# A nanobody against a ThiamineS protein

The surface covered by this nanobody comprises a strand of the target, the loop leading into it, and part of a nearby helix. The target is a ThiamineS protein from Streptosporangiales, possibly a single domain of it.

Target: MTLCVHLLGYPEAVLATDTITLDAPPDATADYVVRQVATLAPGLDEALLHEDGSPRQTTKVMVHGVPVAHRTPIGREPTVTVLASLPCDG

Starting nanobody: DVQLVESGGGLVQPGGSLRLSCAASGRTSSDNTMGWFRQAPGKAREFVVAIYRTRPYSDAVSLEGRFTISRDNAKNTVYLQINSLRPEDTAVYYCASATPSEITLSSNPEMYAYWGQGTLVTVSS

Predicted structure:
Amino acid sequence: MTLCVHLLGYPEAVLATDTITLDAPPDATADYVVRQVATLAPGLDEALLHEDGSPRQTTKVMVHGVPVAHRTPIGREPTVTVLASLPCDG
Amino acid sequence: DVQLVESGGGLVQPGGSLRLSCAASGRTSSDNTMGWFRQAPGKAREFVVAIYRTRPYSDAVSLEGRFTISRDNAKNTVYLQINSLRPEDTAVYYCASATPSEITLSSNPEMYAYWGQGTLVTVSS
């Protein structure tokens, strides 16, 4: 199944674009999508994931404009949004 | 626009190795996902491997690590290293590129906008 993944809150210097085409298994959950995004650039795995590979609570996933829990199946919807909500200390 | 030219094909013996090159010209960079496909006579086009920047993407189970993609950004060239060649690897090998407007982690040829003319690899004893 091919998904269109949109990234929000990511600086252009980290990724060249906010749009990813991603092959996913038919039973993929939101955390699967986050893990694939985490592989795209250095440091994204630490920013989006806990050490155990689960998404951080600051990583939001939306389907049909509605936030979903990380273990929620994506279903048959071809478009998913991943939001980086990364508060800065500075 | 983008033009892709493959080279390095030829006749090799089983068990041999070959490196294919794909020279890209036009408006390209490491931000274009680039990939290799192949098509044996009478068969459907098959995904081999792709690369975004330095990150490979493959359906690794089907090719068992015999195919390695690499990229030389200074030469604007992507390579396919093929090891332990088998007669079933005989095919025309095509280089493909997605647009830089998206990152393409997909084996679907419809996701690739630009294609080369192909280079023939024949594996025969």
């Amino acid at each position: 199944m091919t998904l269109c993944v949109h990234l929000l809150g990511y600086p252009e210097a980290v990724l060249a674009t906010d749009t990813i085409t991603l092959d996913a298994p038919p039973d993929a959950t939101a955390d699967y999508v986050v893990r694939q995004v985490a592989t795209l650039a250095p440091g994204l795995d630490e920013a989006l994931l806990h050490e155990d590979g689960s998404p951080r609570q600051t990583t939001k996933v939306m389907v049909h404009g509605v936030p979903v829990a990380h273990r929620t199946p994506i279903g048959r919807e071809p478009t998913v949004t991943v939001l980086a909500s990364l508060p800065c200390d500075g | 626009d983008v033009q892709l030219v493959e080279s390095g094909g030829g006749l090799v013996q089983p068990g041999g190795s070959l490196r294919l090159s794909c020279a890209a010209s036009g408006r390209t960079s490491s931000d274009n996902t680039m990939g290799w496909f192949r098509q044996a006579p009478g068969k459907a086009r098959e995904f081999v491997v792709a690369i975004y920047r330095t990150r490979p993407y493959s359906d690794a189970v089907s090719l068992e690590g015999r195919f390695t993609i690499s990229r030389d950004n200074a030469k604007n060239t992507v390579y396919l290293q093929i090891n332990s060649l088998r007669p079933e690897d005989t095919a025309v090998y095509y280089c493909a590129s997605a647009t830089p407007s998206e990152i393409t982690l997909s084996s679907n040829p419809e996701m690739y906008a630009y294609w080369g003319q192909g280079t023939l690899v024949t594996v025969s004893s």

All structures and outcomes here are model predictions, untested by experiment. Numbering runs sequentially along each chain, without an antibody scheme.

The nanobody's CDR3 pairs backbone to backbone with the target's T19–D23 strand, while CDR2 reaches the loop, the helix and the target's D23. Each round mutates the incumbent, the best design so far. Mutated residues always belong to the nanobody, and the residues they contact belong to the target.

## The helix, the loop and the strand face

Q: Round 1 makes Y52D and R55G in CDR2. Y52 grazes L15, A16 and L40, while R55 hydrogen-bonds to T39 and rests against it. What happens?

A: Predicted binding is greatly reduced, and no reliable pose emerges. Glycine cannot reach the helix, and aspartate puts charge near nonpolar side chains, so either could be responsible.

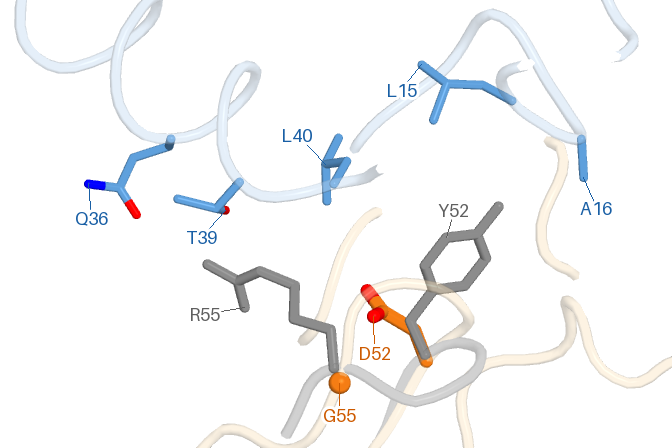
Y52D and R55G overlaid on the incumbent's pose near the target's L15, A16, T39 and L40, with old side chains gray, new ones orange and target residues blue. These views use one predicted model apiece and draw its polar contacts as dashes; the text goes by what most predictions agree on, which may be fewer bonds.

Q: Round 2 tries S101T and E102D in CDR3. The backbone of S101 bonds to T17, and E102 lies against T19 and hydrogen-bonds to T21. How do these conservative swaps fare?

A: The calculation disfavors them, and the binder's placement is uncertain. Aspartate may be too short to span the two threonines, or the added branch at 101 may crowd the loop.

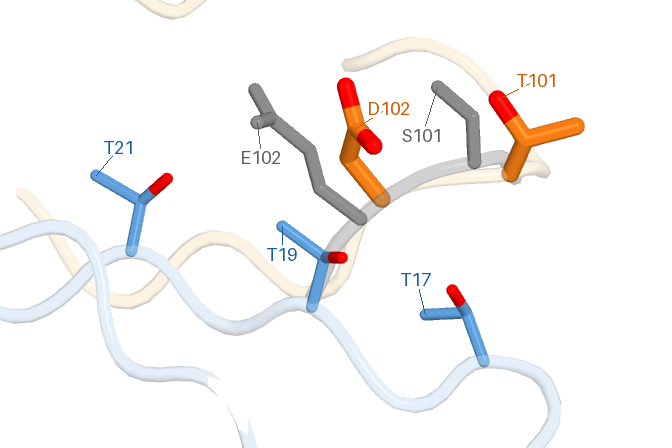
S101T and E102D beside the target's T17, T19 and T21.

Q: Round 3 introduces D31I and R53L. D31, in CDR1, sits against A16, and R53 hydrogen-bonds to the backbone of V14. What is the effect?

A: It is a predicted loss. I31 has no lasting partner, and L53 only brushes L40. The binder's Y52 gains a hold on the target's L40, but bonds to the target's T17 and T39 disappear. Losing arginine's hydrogen bond at the loop may shift the binder.

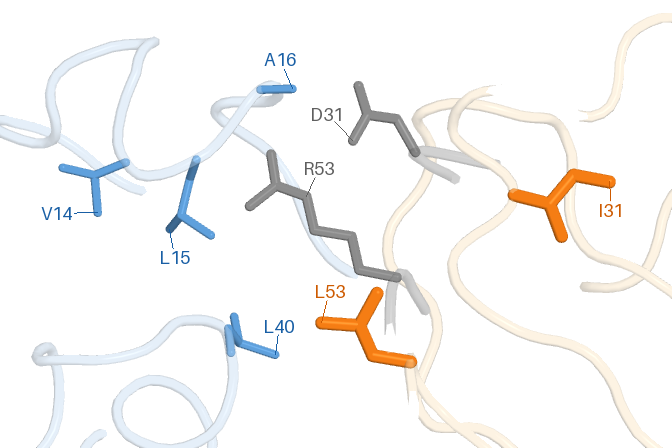
D31I and R53L near the target's V14, L15, A16 and L40.

Q: Round 4 pairs E102I with M111P. E102 contacts T19 and T21, and M111 leans on T21. How does the pair compare?

A: Predicted binding is improved, and this becomes the incumbent. I102 rests on both threonines, P111 just reaches T21, and the binder's T104 gains a hydrogen bond to the target's T21. Isoleucine plausibly suits the threonine methyl groups, and proline may stiffen CDR3, but their contributions cannot be separated.

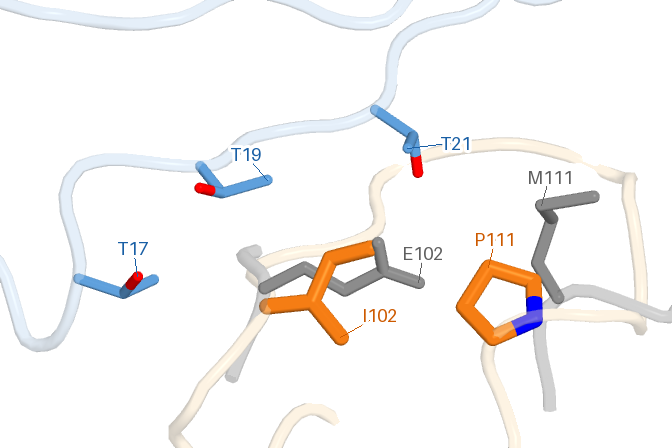
E102I and M111P with the target's T17, T19 and T21.

## Around the ends of the strand

Q: Round 5, carrying I102 and P111, adds Y57D and N108L. Y57 packs against D23 and hydrogen-bonds to it, while N108 hardly meets T2. What follows?

A: The variant scores far below the incumbent. L108 settles against T2, but D57 has no steady contact, and the binder's L105 loses its backbone bond to the target's D23. Repulsion between the two aspartates is a possible cause.

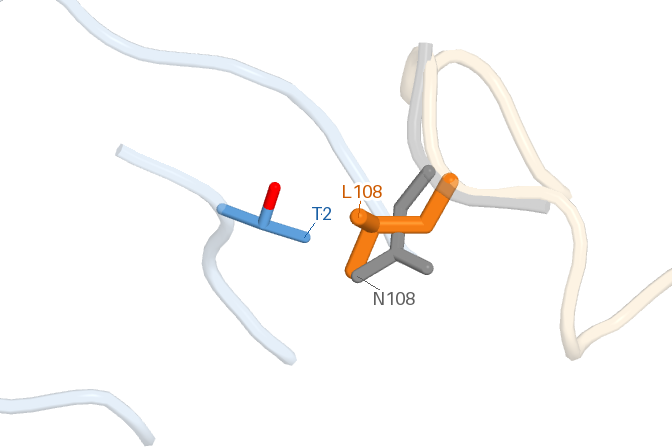
N108L next to the target's T2.

Q: Round 6 makes S58T and P100D. S58 has no consistent partner, and P100 skims A16 and T17. Does anything shift?

A: Predicted binding is essentially unchanged, so the incumbent stays. T58 still lacks a partner and D100 skims the same residues, suggesting that both positions are peripheral.

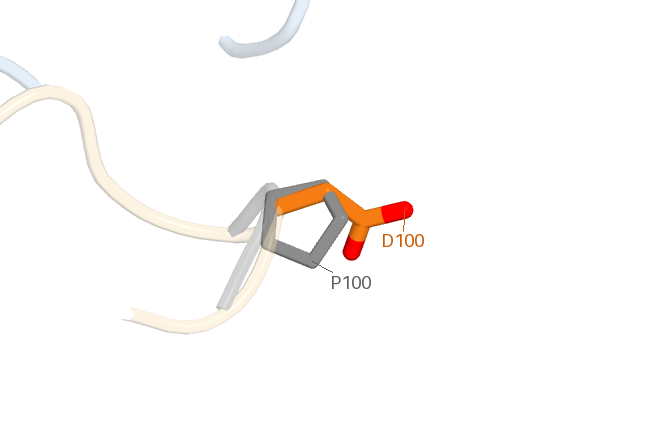
P100D, with no target residue close enough to be drawn.

Q: Round 7 tries R55Y and N108H. R55 hydrogen-bonds to T39, and N108 lightly touches T2. What is the result?

A: The pair is strongly disfavored by the calculation. Y55 lies against L40, A41 and P42, while H108 grazes T2 and D23. The new packing may not repay the lost bond to the helix, and the binder's Y52, Y57 and T104 also lose contacts.

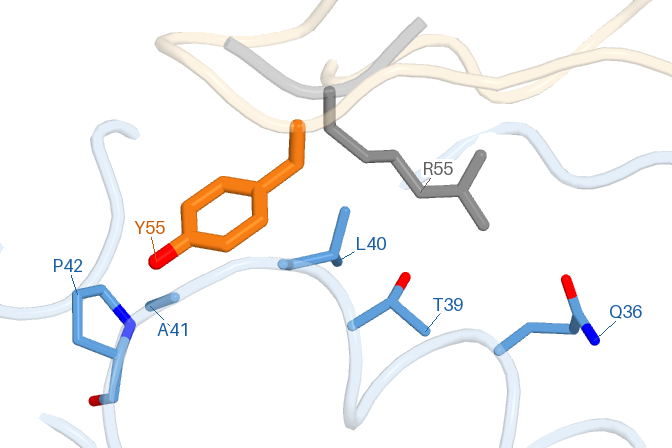
R55Y near the target's Q36, T39, L40, A41 and P42.

Q: Round 8 combines I102F and L105G. I102 covers T19 and T21, while L105 pairs its backbone with T21 and D23 and touches L40. How does the complex respond?

A: There is a large predicted loss, with no dependable pose. Glycine removes a nonpolar side chain and may loosen the paired strand, and phenylalanine may be too bulky at 102.

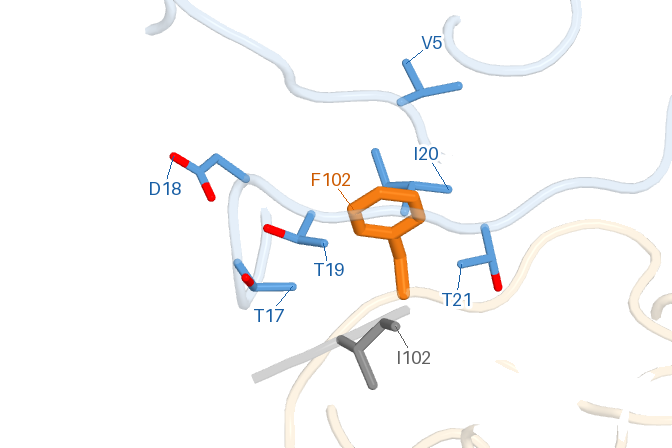
I102F overlaid on the incumbent's pose along the target's T17 to T21.

Q: Round 9 brings D31V and Y57K. D31 touches A16, and Y57 bonds to and lies against D23. What comes of it?

A: Predicted binding is sharply reduced, and the model finds no convincing arrangement. Lysine could in principle pair with D23, yet designs with either charge at 57 fare badly. The tyrosine's shape may matter, though each had a companion mutation.

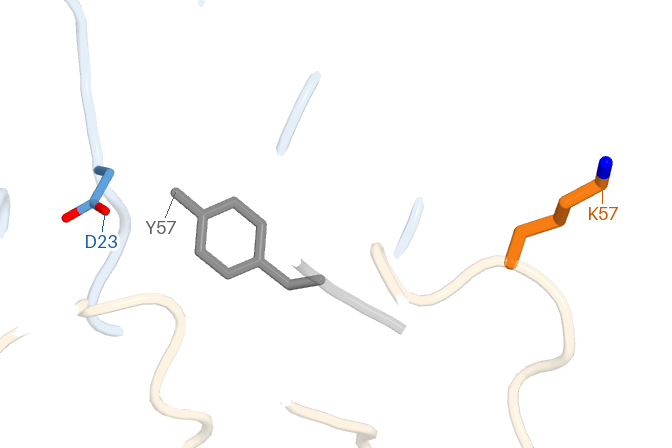
Y57K overlaid on the incumbent's pose beside the target's D23.

Q: Round 10 makes D31A and I102R. The old residues rest on A16 and on T19 and T21, respectively. Where does it land?

A: It scores well below the incumbent. A31 makes no steady contact, and R102 only brushes the threonines. A long, charged side chain probably covers them less snugly than isoleucine.

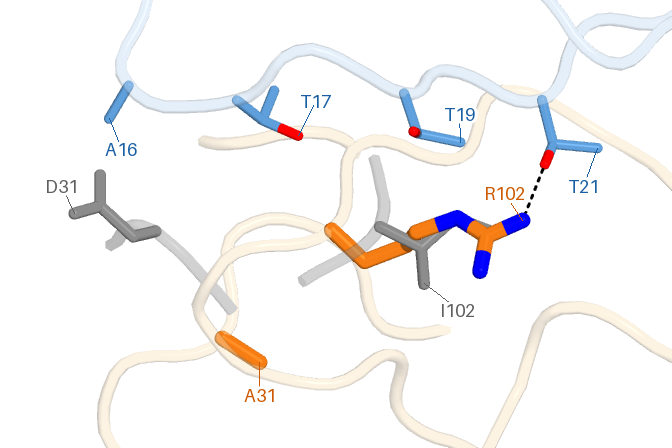
D31A and I102R with the target's A16, T17, T19 and T21.

## The strand and its neighbors

Q: Round 11 tries S58T with T104V. S58 has no regular contact, and T104 hydrogen-bonds to T21. What does the calculation say?

A: It favors the pair, which joins I102 and P111 in a new incumbent. T58 remains unengaged and V104 scarcely touches T21. Elsewhere, the binder's Y52 and I103 settle onto the target's L40, and its L105 onto the target's I20, while contacts with the target's A16 fade. Valine's preference for strands may help seat CDR3. Since S58T was part of a neutral pair in round 6, T104V is the likelier contributor, although it is never tested alone.

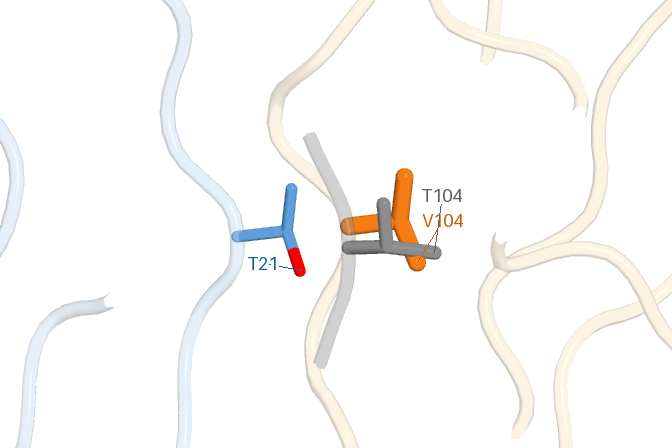
T104V beside the target's T21.

Q: Round 12 introduces R53A and S101H. R53 bonds to the backbone of V14, and the backbone of S101 bonds to T17. What is predicted?

A: The mutations are predicted to destabilize the complex severely. A53 loses touch with the target, and H101 pairs its backbone with D18 instead. The binder's I102 and L105 each lose a packing contact, suggesting that CDR3 has shifted.

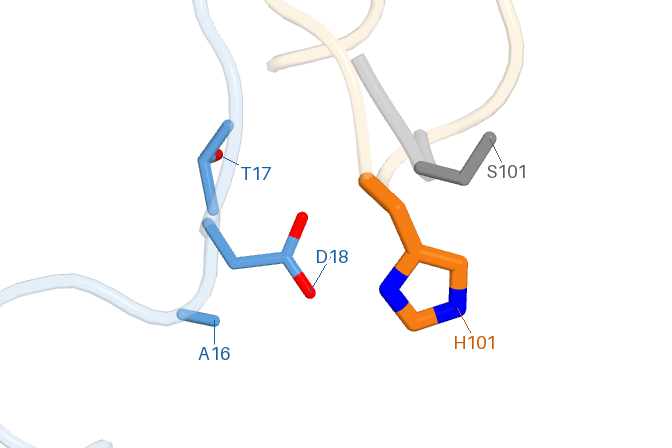
S101H near the target's A16, T17 and D18.

Q: Round 13 pairs R53V with S107V. R53 holds the backbone of V14, and S107 bonds to D23 through both backbone and side chain. How do two valines fare?

A: Predicted binding is much reduced. V53 barely reaches L40, and V107 keeps only the backbone bond. New bonds form from the binder's Y52 and N108, but its R55 lets go of the target's Q36 and T39. The missing side-chain hydrogen-bond donors are a likely cause.

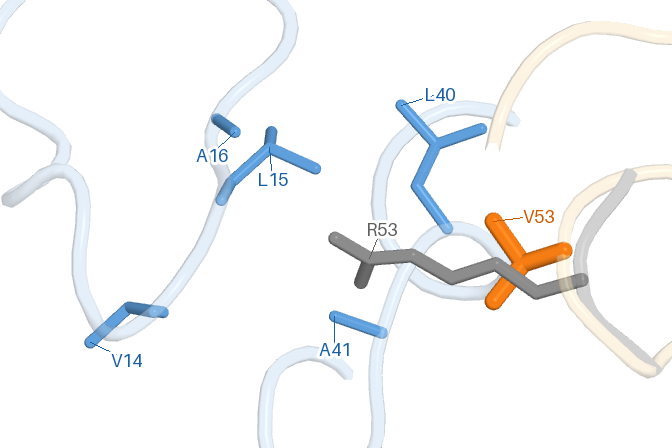
R53V near the target's V14, L15, A16, L40 and A41.

Q: Round 14 makes I102V and I103V. I102 now rests on T19 and I20. I103 contacts T17, I20 and L40 and pairs its backbone with T19 and T21. What does trimming a carbon from each do?

A: The result is a predicted loss. V102 keeps its partners, and V103 keeps T17 and the backbone bonds but no longer reaches I20 or L40. This points to 103 needing the length to fill the space between strand and helix.

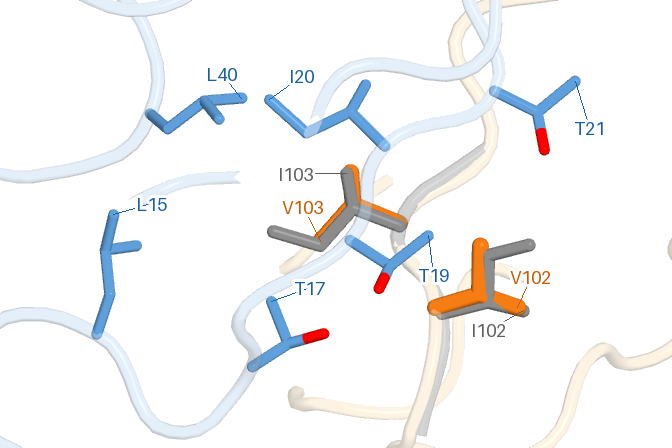
I102V and I103V with the target's T17, T19, I20, T21 and L40.

Q: Round 15 tries Y52H and S107G. Y52 lies against L40, and S107 bonds twice to D23. What changes?

A: The variant scores below the incumbent. H52 has no stable contact, G107 retains only the backbone bond, and the binder's D59 comes close to the target's like-charged D23. Lost packing, the missing hydroxyl and repulsion could all contribute.

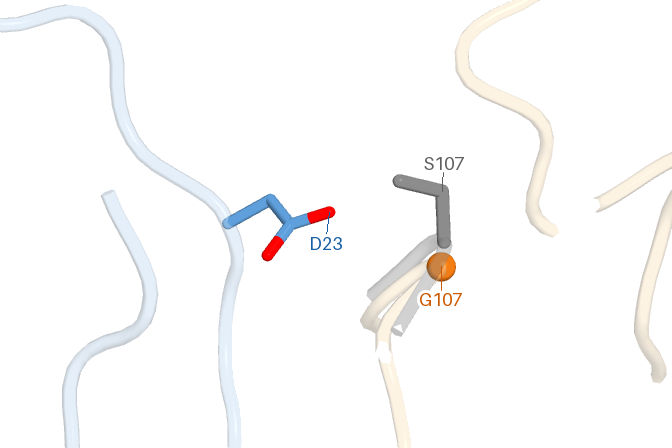
S107G beside the target's D23.

Q: Round 16 combines I103T and S106Y. I103 pairs with the strand and contacts T17, I20 and L40, while S106 touches T21 and hydrogen-bonds to D23. What is the outcome?

A: The calculation heavily disfavors them and yields no trustworthy pose. Threonine is short and polar for the space by I20 and L40, and tyrosine may not fit where serine does.

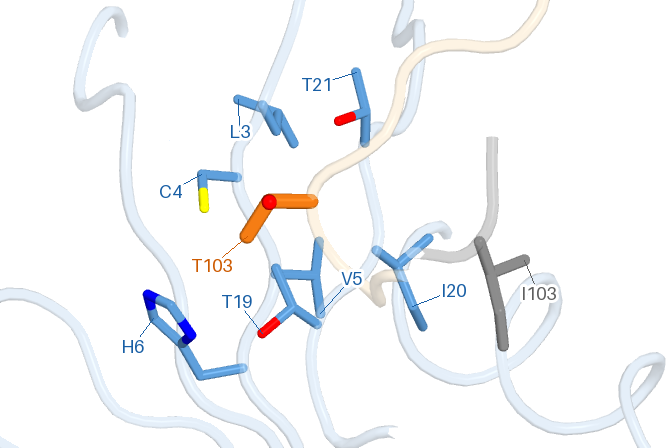
I103T overlaid on the incumbent's pose near the target's L3 to H6 and T19 to T21.

Q: Round 17 makes S101P and P111Y. S101 bonds through its backbone to T17, and P111 now sits against T21. How does this compare?

A: Predicted binding drops steeply. P101 touches T17 without the bond, and Y111 spreads over T2 and T21. Proline has no backbone NH to donate, which may matter here, and the binder's I102 and S106 each lose a packing contact with the strand.

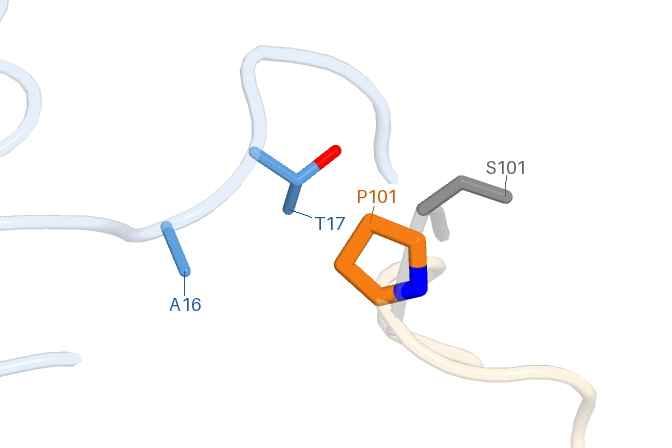
S101P next to the target's A16 and T17.

Q: Round 18 introduces L105P and S106N. L105 contacts I20, L22 and L40 and pairs its backbone with T21 and D23, while S106 touches T21 and bonds to D23. What happens?

A: A large loss is predicted, and no pose is well defined. Proline probably interrupts the strand pairing and removes leucine's packing, leaving the effect of asparagine unclear.

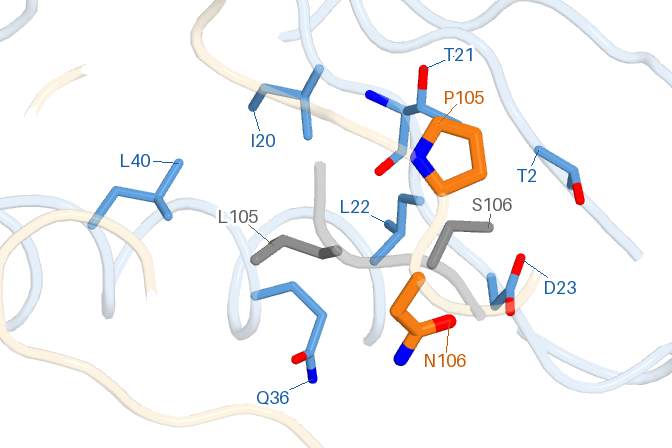
L105P and S106N overlaid on the incumbent's pose near the target's I20 to D23 and L40.

## What the target asks of a binder

The best design is that of round 11, carrying S58T, E102I, T104V and M111P. It scores far above the start, and its predicted interface is moderately confident.

Final nanobody: DVQLVESGGGLVQPGGSLRLSCAASGRTSSDNTMGWFRQAPGKAREFVVAIYRTRPYTDAVSLEGRFTISRDNAKNTVYLQINSLRPEDTAVYYCASATPSIIVLSSNPEPYAYWGQGTLVTVSS

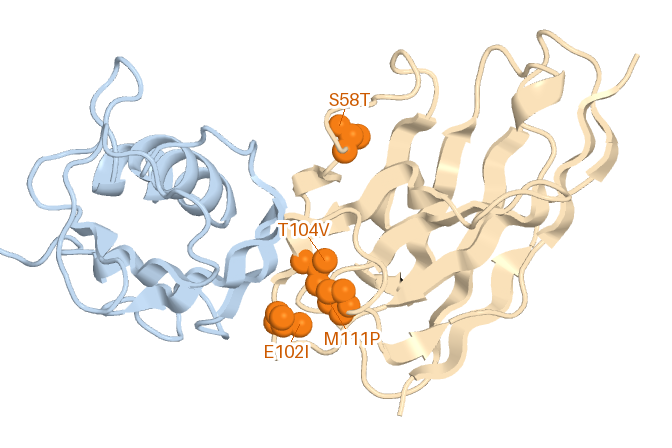
The final complex, with the target pale blue, the binder pale orange and side chains that differ from the start as orange spheres.

The predictions favor a CDR3 that pairs with the target's strand through I103 and L105, whose nonpolar side chains reach the target's I20 and L40. Beside them, the favored binder has isoleucine at 102, valine at 104 and proline at 111. Small serines at 106 and 107 bond to the target's D23, and another at 101 bonds through its backbone to the target's T17. In CDR2, Y52 covers the target's L40, R53 holds the backbone of the target's V14, and R55 bonds to the target's Q36 and T39.

Because mutations come in pairs, these individual preferences remain inferences. The calculations argue against proline or glycine at 105, a shorter side chain at 103, charge or aromatic bulk at 102, charge at 57, and replacing the serines at 101, 106 and 107 or either CDR2 arginine.